# Point mutations in a nanobody designed against RimM

The target is the ribosome maturation factor RimM from Gammaproteobacteria.

Target sequence: MNIQDVFQQLETASDFELFRLKCAIDKVLEDPDRSNNLKAKLSLGMKVEYFCPDRNKAILCEVLKVNRTQVNIREIETGKGWNMPFYFLNLDHIETSLQSNMKVGMSKAEIALGDTLGFIRSRDNQECIGTVMKLNPKRVVIHLKDGLWNVPYSQVFPILDSHAVDTQTTGILIEQ

Starting nanobody, numbered sequentially along the chain: EVQLVESGGGLVQAGGSLRLSCVASGITSLSDYMAWYRQPPGNERDWVATISGGMTSYADSVKGRFTVSRDNAKNTLYLQMNSLEPEDTATYYCWDKERDIWGQGTLVTVSS

This is the structural model for those sequences.
Amino acid sequence: MNIQDVFQQLETASDFELFRLKCAIDKVLEDPDRSNNLKAKLSLGMKVEYFCPDRNKAILCEVLKVNRTQVNIREIETGKGWNMPFYFLNLDHIETSLQSNMKVGMSKAEIALGDTLGFIRSRDNQECIGTVMKLNPKRVVIHLKDGLWNVPYSQVFPILDSHAVDTQTTGILIEQ
Amino acid sequence: EVQLVESGGGLVQAGGSLRLSCVASGITSLSDYMAWYRQPPGNERDWVATISGGMTSYADSVKGRFTVSRDNAKNTLYLQMNSLEPEDTATYYCWDKERDIWGQGTLVTVSS
């Protein structure tokens, strides 16, 4: 299945269609036969990426233990341990970056302090989501977990499912 | 205003079990990233468990004894605590990472 083509089709789907498909996907993922087939591909010490929904990115990890329905992993970079369903692991090396066909860019008038906006960070092509802290003439200051980012209005997009991102007061970087 | 309310604490003998609940009010759903912390009497608040989507993580001191879970239909976060020990005595708090809000806490006392 070409996941990028499917994602682009979903961008034009109605909210009800998205809801119905989500329900169907959940039922497929609950199938024990699929879970057992994935489990059979796992080995202790195996290095693999998993997709982290919270951070919206693939993360390299090591398999520490394989349980009946879940796997215990350790993130290589941070050492953080997680238990997760087997299907979080990218065993087939699927390209996880998805590009939206939605129009990118907003005007200053469309944005308020405290809004949640996204942008694609050019250095790692990672989708970043943060809180608007300041509106400059050509750029907006967005607070991410790793500090403040001064992003051109042409590169930000609205986040439809607005939740506050992790905002820590330490490590703030201010650009002029 | 969004508030988190913990419940289910109480006095239990060592080896017993308790199930804590954390219910959000003022919102339609809990955040994807939720955690349990505990503060023993006279000590700092310690991390206990995290649930983020379908992923869970536990502190070493509680692995195999505690299980974090959520029921999205009830907008409720749970902590099932089994094989309780006196050192598990603490005030337990739920935390919503995305909103950076804490509950008021529920006291768990484990007697020997």
């Amino acid at each position: 299945m070409n996941i990028q083509d499917v994602f682009q089709q979903l961008e034009t789907a109605s909210d009800f269609e998205l809801f119905r498909l989500k329900c169907a996907i959940d039922k497929v993922l609950e199938d024990p036969d699929r879970s057992n087939n994935l489990k059979a591909k796992l080995s202790l010490g195996m290095k693999v990426e998993y997709f982290c929904p919270d951070r919206n990115k693939a993360i390299l990890c090591e398999v520490l233990k394989v349980n009946r329905t879940q796997v215990n992993i350790r993130e290589i970079e941070t050492g953080k341990g997680w238990n997760m369903p087997f299907y979080f692991l990218n065993l087939d090396h699927i390209e996880t970056s998805l590009q939206s066909n939605m129009k990118v860019g907003m005007s200053k008038a469309e944005i308020a302090l405290g809004d949640t906006l996204g942008f694609i960070r050019s250095r790692d092509n990672q989708e970043c989501i943060g809180t608007v802290m300041k509106l400059n003439p050509k750029r907006v200051v967005i607070h991410l977990k790793d500090g403040l980012w001064n992003v051109p209005y042409s590169q930000v997009f609205p986040i439809l499912d607005s939740h506050a991102v992790d905002t820590q007061t330490t490590g703030i970087l201010i650009e002029q | 205003e969004v508030q988190l309310v913990e419940s289910g604490g109480g006095l239990v003998q060592a080896g017993g079990s308790l199930r804590l609940s954390c219910v959000a009010s003022g919102i339609t759903s809990l955040s994807d990233y939720m955690a349990w912390y505990r503060q023993p009497p006279g000590n700092e608040r310690d991390w206990v468990a995290t649930i983020s989507g379908g992923m869970t993580s536990y502190a070493d001191s509680v692995k195999g004894r505690f299980t974090v879970s959520r029921d999205n239909a009830k907008n409720t976060l749970y902590l099932q605590m089994n094989s309780l020990e006196p050192e598990d005595t603490a005030t337990y708090y739920c935390w919503d990472k995305e909103r950076d809000i804490w509950g008021q806490g529920t006291l768990v006392t484990v007697s020997s």

All structures and binding effects described here are predicted by computation, and none has been measured in the laboratory.

1. Binder Gly53, in CDR2, is mutated to Arg, and the mutant ranks about level with the starting design. Glycine has no consistent target contact, whereas arginine lies against target Pro53 and forms a salt bridge with target Asp54, both in a loop. Binder Ser52 also gains a hydrogen bond to that aspartate, and binder Asp32 is no longer close to it. These apparent gains bring no net benefit, perhaps because fixing a flexible, well-solvated side chain has its own cost. The starting design remains the baseline.

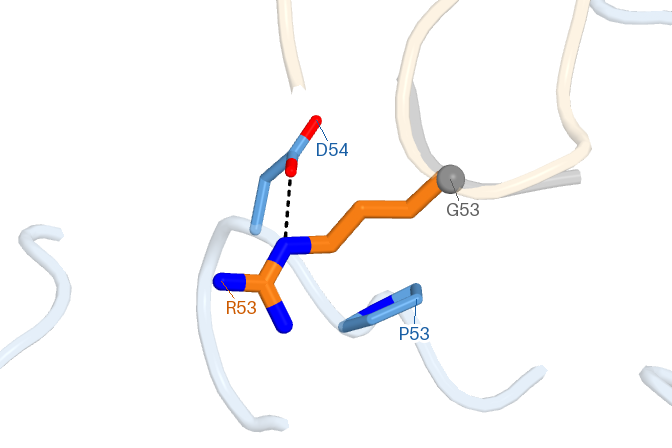
Binder Gly53 to Arg beside target Pro53 and Asp54, with the old side chain in gray, the new one in orange and target residues in blue. Here and below, any dashes link polar atoms that lie close in one sampled model; only those that persist from model to model count as bonds in the text.

2. The mutation of binder Tyr33 to Glu, in CDR1, is disfavored by the calculation. The tyrosine rests against target Asp54, and glutamate replaces that contact with a negative charge close to the aspartate's own. Repulsion and lost packing probably both contribute. Tyr33 is retained.

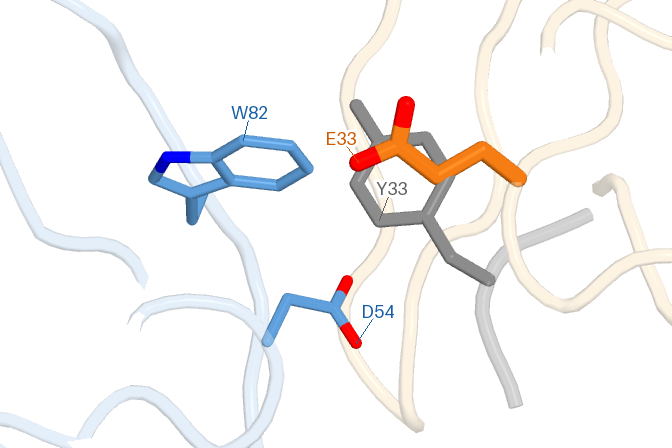
Binder Tyr33 to Glu, with target Asp54 and Trp82.

3. With Ser52 to Asp in CDR2, the nanobody is less likely to bind, by the model. Serine sits against Trp82 on a target strand. Aspartate keeps that contact and also reaches target Asp54, which again brings two carboxylates together. The likely repulsion appears to outweigh the extra contact, and the baseline is unchanged.

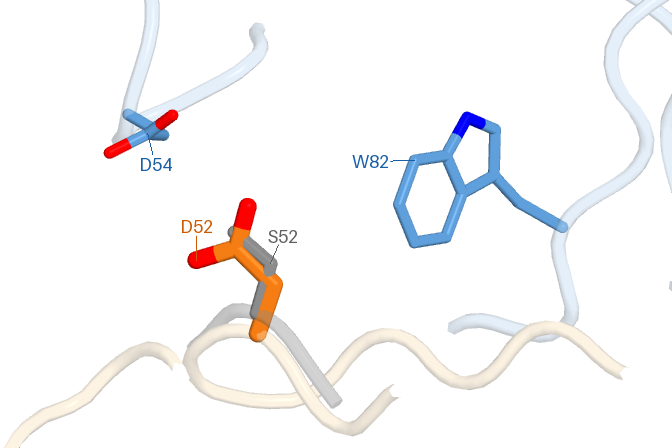
Binder Ser52 to Asp, with target Asp54 and Trp82.

4. Binder Lys97 to Arg, in CDR3, ranks higher than the baseline. Both residues form a salt bridge with target Asp54, so the contacts alone do not explain the gain. One possibility is that the flat guanidinium group, which can donate hydrogen bonds to both carboxylate oxygens, makes the better partner. This mutant becomes the baseline.

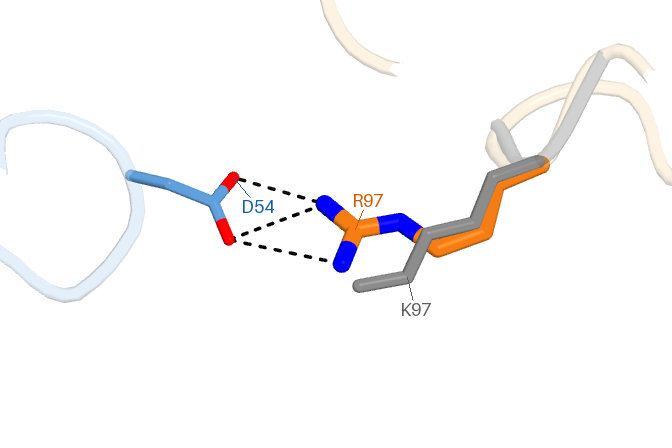
Binder Lys97 to Arg with target Asp54, the old binder superimposed on the new pose.

5. Changing binder Thr56 to Met, in CDR2, lowers the ranking. The main-chain hydrogen bond from this position to target Asn83 survives, but methionine adds no contact, and binder Ser52 loses its packing against target Trp82. Threonine is β-branched and suits an extended backbone, so it may hold this segment against the target strand better. It stays in place.

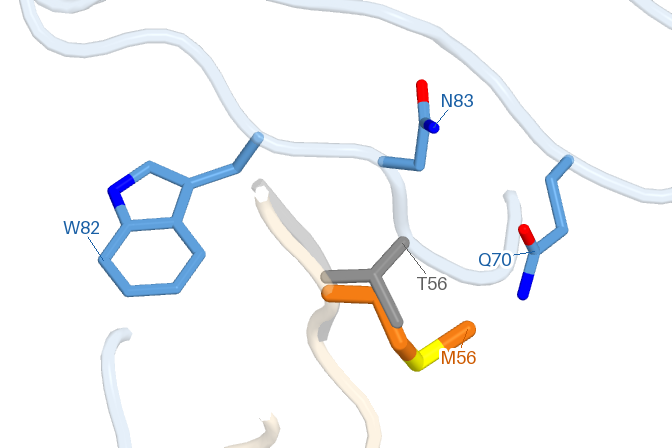
Binder Thr56 to Met, with target Gln70, Trp82 and Asn83.

6. Binder Ser57 to Tyr, also in CDR2, is strongly disfavored by the calculation. Serine hydrogen-bonds to the backbone of target Gly81 and lies against target Trp82. The mutant cannot be placed reliably on the target, so its contacts are unknown. A plausible reading is that the ring does not fit where a small hydroxyl approaches the main chain so closely. The mutation is discarded.

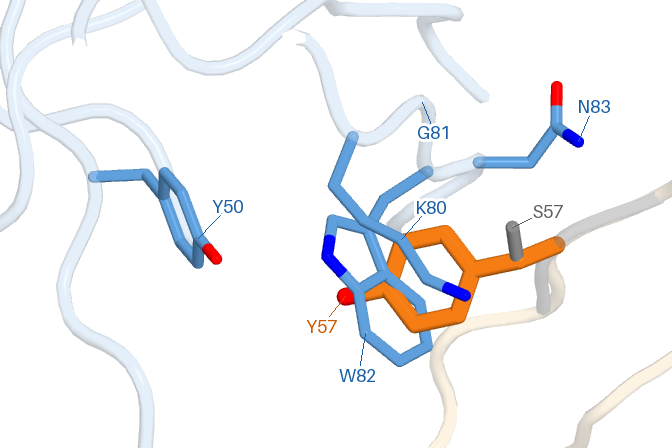
Binder Ser57 to Tyr, with the mutant superimposed on the earlier pose near target Lys80, Gly81 and Trp82.

7. Binder Gly53 is next mutated to Tyr, and the model rates this mutant more likely to bind. Glycine only grazes target Pro53 and Phe88 in the baseline, while tyrosine packs against target Pro53 and Asp54. The nanobody also shifts position. Its Asp32 leaves target Asp54 for a salt bridge with target Arg123, and its Thr56 gains another hydrogen bond to target Asn83, although its Arg97 comes near the like-charged target Arg139. Aromatic rings pack well on proline and are less flexible than the arginine tried earlier, but the gain may also reflect the new pose. Tyr53 joins Arg97 in the baseline.

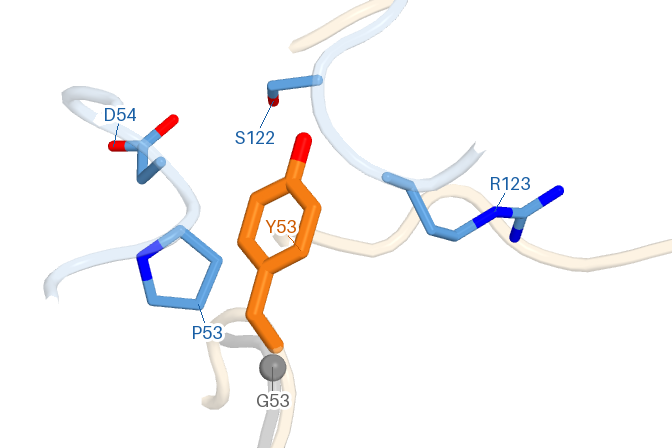
Binder Gly53 to Tyr with target Pro53, Asp54, Ser122 and Arg123, the old binder superimposed on the new pose.

8. A double mutant in CDR3, Arg97 to Lys with Arg99 to Asn, ranks lower. Lysine keeps the salt bridge with target Asp54 and no longer lies near target Arg139. Binder Arg99 rests on target Trp149, whereas asparagine only brushes target Asn136 and Asn150. The pose moves, and binder Tyr33 regains contact with target Asp54. However, binder Glu98 loses its packing on target Trp149 and its main-chain hydrogen bond to target Asn150, and the bridge from binder Asp32 to target Arg123 breaks. The result agrees with mutant 4, although the two mutations cannot be separated here. Both arginines are kept.

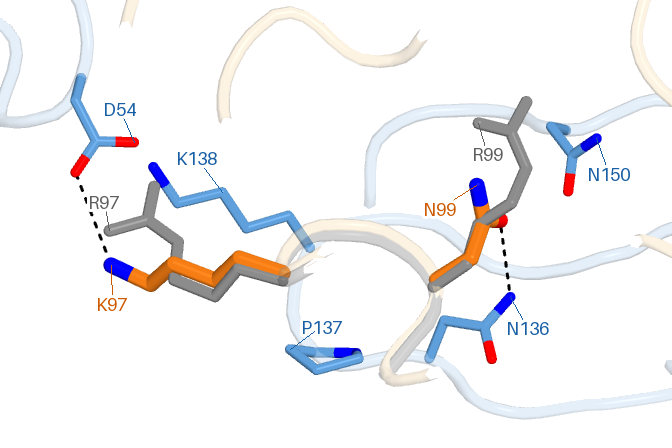
Binder Arg97 to Lys and Arg99 to Asn with target Asp54, Asn136 and Asn150, the old binder superimposed on the new pose.

9. The calculation disfavors binder Thr50 to Asn, in CDR2. Threonine packs against target Trp82, while asparagine hardly reaches it, and the salt bridge between binder Asp32 and target Arg123 is also lost. The methyl group of threonine probably suits the indole ring better than a polar amide does. The baseline stands.

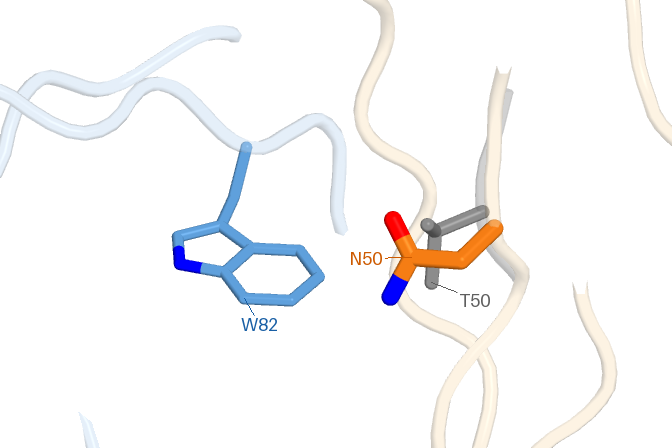
Binder Thr50 to Asn, with target Trp82.

10. Ser52 to Ala in CDR2, combined with Asp100 to Gln in CDR3, is favored by the calculation. Alanine preserves the contact with target Trp82. Glutamine has no lasting contact where aspartate lies against target Asn150, and binder Asp32 loses its bridge to target Arg123. The contacts thus offer no clear explanation. Removing a hydroxyl beside the tryptophan or a negative charge from CDR3 could help, but neither mutation is tested alone. Both enter the baseline.

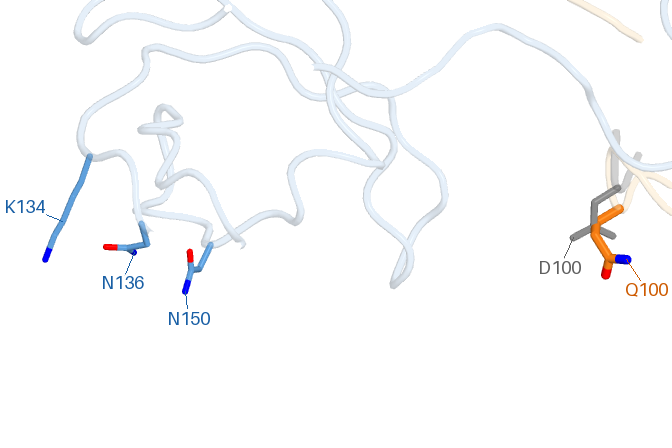
Binder Asp100 to Gln, with target Lys134, Asn136 and Asn150.

11. The pair Gly54 to Pro and Tyr58 to Phe, both in CDR2, leaves the nanobody less likely to bind, by the model. Proline turns the glancing contacts of glycine into packing against target Pro85 and the helical Phe88, and position 58 stays in marginal contact with target Asn83. Binder Glu98 is no longer near target Asp54, but binder Tyr53 loses its packing on both target Pro53 and Asp54. The rigid proline may displace its neighbor, though an effect of Phe58 cannot be excluded. Neither mutation is adopted.

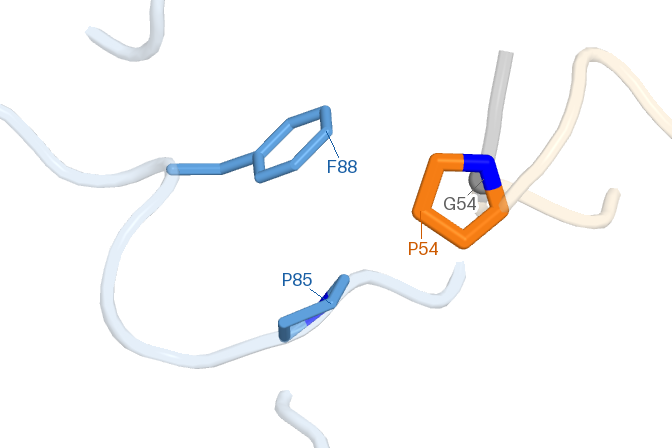
Binder Gly54 to Pro, with target Pro85 and Phe88.

12. Binder Tyr53 to Arg together with Tyr58 to Met, in CDR2, ranks far below the baseline. Arginine still packs against target Pro53 and Asp54, without the salt bridge seen in mutant 1, and methionine loses the faint contact of Tyr58 with target Asn83. Such small contact changes do not account for so large a drop. Mutants 1 and 7 suggest that tyrosine suits position 53 better than arginine, but the share due to position 58 is unknown. Both tyrosines remain.

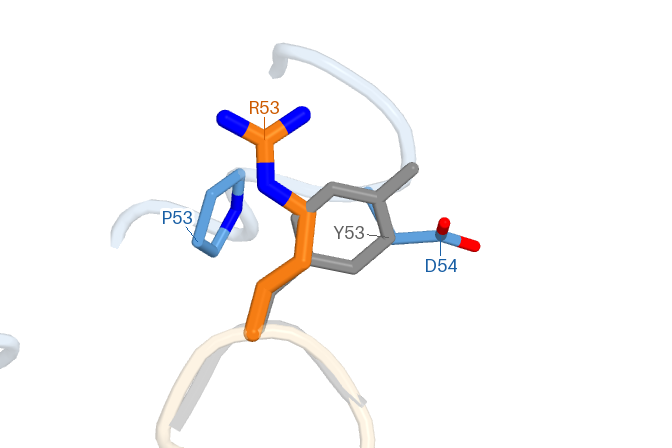
Binder Tyr53 to Arg, with target Pro53 and Asp54.

13. Mutating binder Ser57 to Ile makes binding much less likely, by the model. In the current baseline, serine hydrogen-bonds to target Lys80 as well as to the backbone of target Gly81. Isoleucine packs against both residues and target Trp82, but its side chain can form neither bond. Nonpolar bulk appears to be a poor substitute for the hydroxyl, and serine is retained.

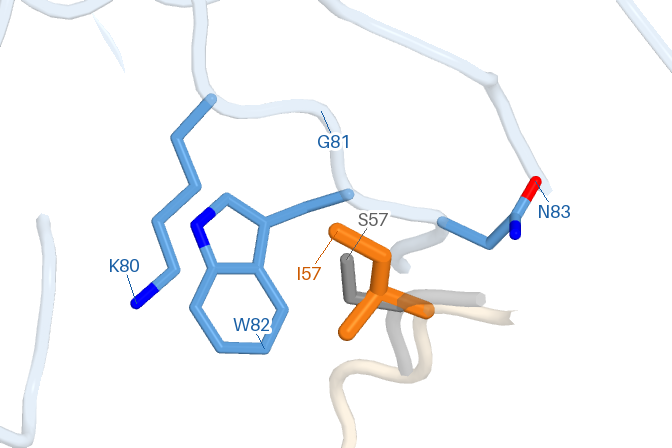
Binder Ser57 to Ile, with target Lys80, Gly81, Trp82 and Asn83.

14. Binder Ser57 to Asn ranks lower than the baseline. Asparagine keeps the hydrogen bond to the target Gly81 backbone and packs against that residue and target Trp82, but the bond to target Lys80 is lost and the pose shifts. The penalty is smaller than for tyrosine or isoleucine, which suggests that both small size and hydrogen bonding matter here. The baseline is unchanged.

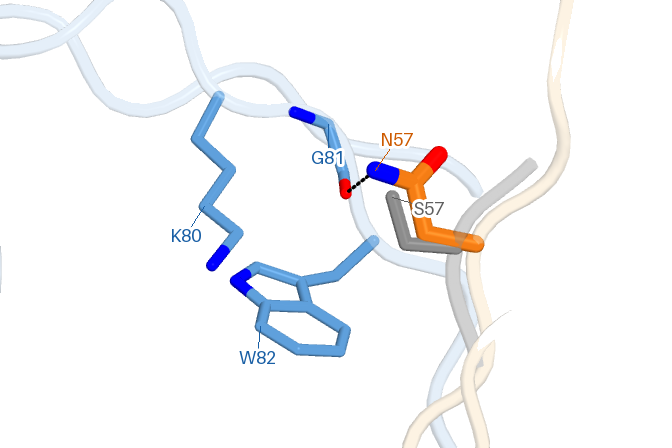
Binder Ser57 to Asn, with target Lys80, Gly81 and Trp82.

15. Binder Ala52 to Met with Tyr53 to Asn, in CDR2, is disfavored by the calculation. Methionine keeps the contact with target Trp82 and extends to target Asp54, while asparagine touches target Pro53 but no longer the aspartate. Crowding at position 52, loss of the ring at position 53, or both could be responsible. The pair is not carried forward.

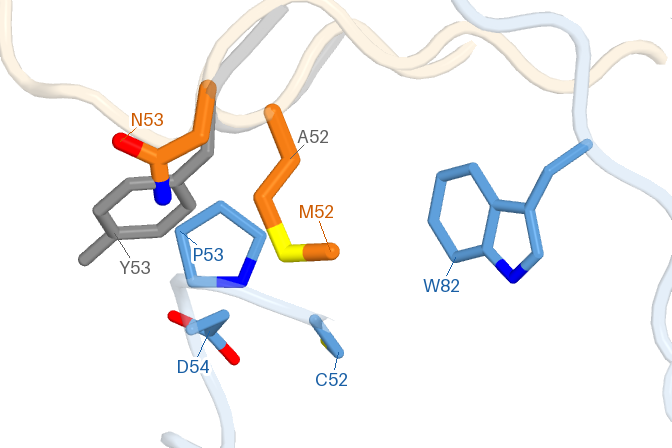
Binder Ala52 to Met and Tyr53 to Asn, with target Cys52, Pro53, Asp54 and Trp82.

The best design overall is mutant 10, which carries Ser52 to Ala, Gly53 to Tyr, Lys97 to Arg and Asp100 to Gln. It ranks far above the starting nanobody, and its interface is predicted with confidence.

Final sequence: EVQLVESGGGLVQAGGSLRLSCVASGITSLSDYMAWYRQPPGNERDWVATIAYGMTSYADSVKGRFTVSRDNAKNTLYLQMNSLEPEDTATYYCWDRERQIWGQGTLVTVSS

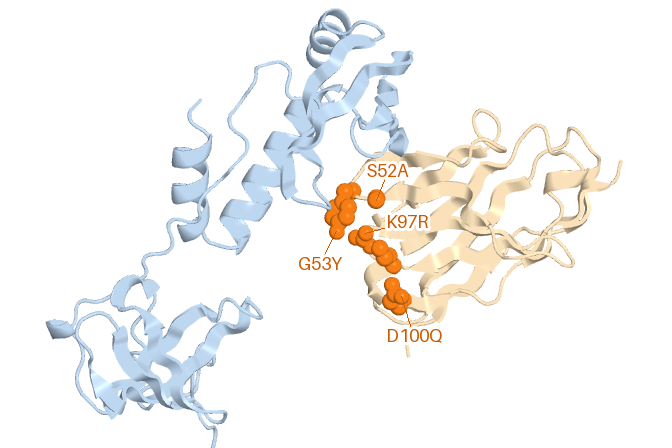
The final complex, with the target in pale blue, the binder in pale orange and side chains that differ from the start as orange spheres.

The predictions favor a binder whose CDR2 lies along the target strand from Lys80 to Met84. Binder Ser57 supplies a small hydroxyl for target Lys80 and Gly81, and binder Thr56 hydrogen-bonds to target Asn83. Compact binder residues, Thr50 and Ala52, sit against target Trp82. Binder Met55, which is never varied, provides hydrophobic contact with target Tyr50, Trp82, Met84 and Phe88. At the target's Pro53–Asp54 loop, the model prefers a tyrosine ring at binder position 53 and an arginine salt bridge from position 97.

The calculation disfavors acidic residues at binder positions 33 and 52, near target Asp54, although binder Glu98 remains close to that aspartate in the best design. It also disfavors Asn at position 50, Met at position 56 and, most strongly, bulky side chains at position 57. Proline at 54, methionine at 52 and replacements of Tyr58 or Arg99 appear only in lower-ranking double mutants, so the evidence against them is weaker.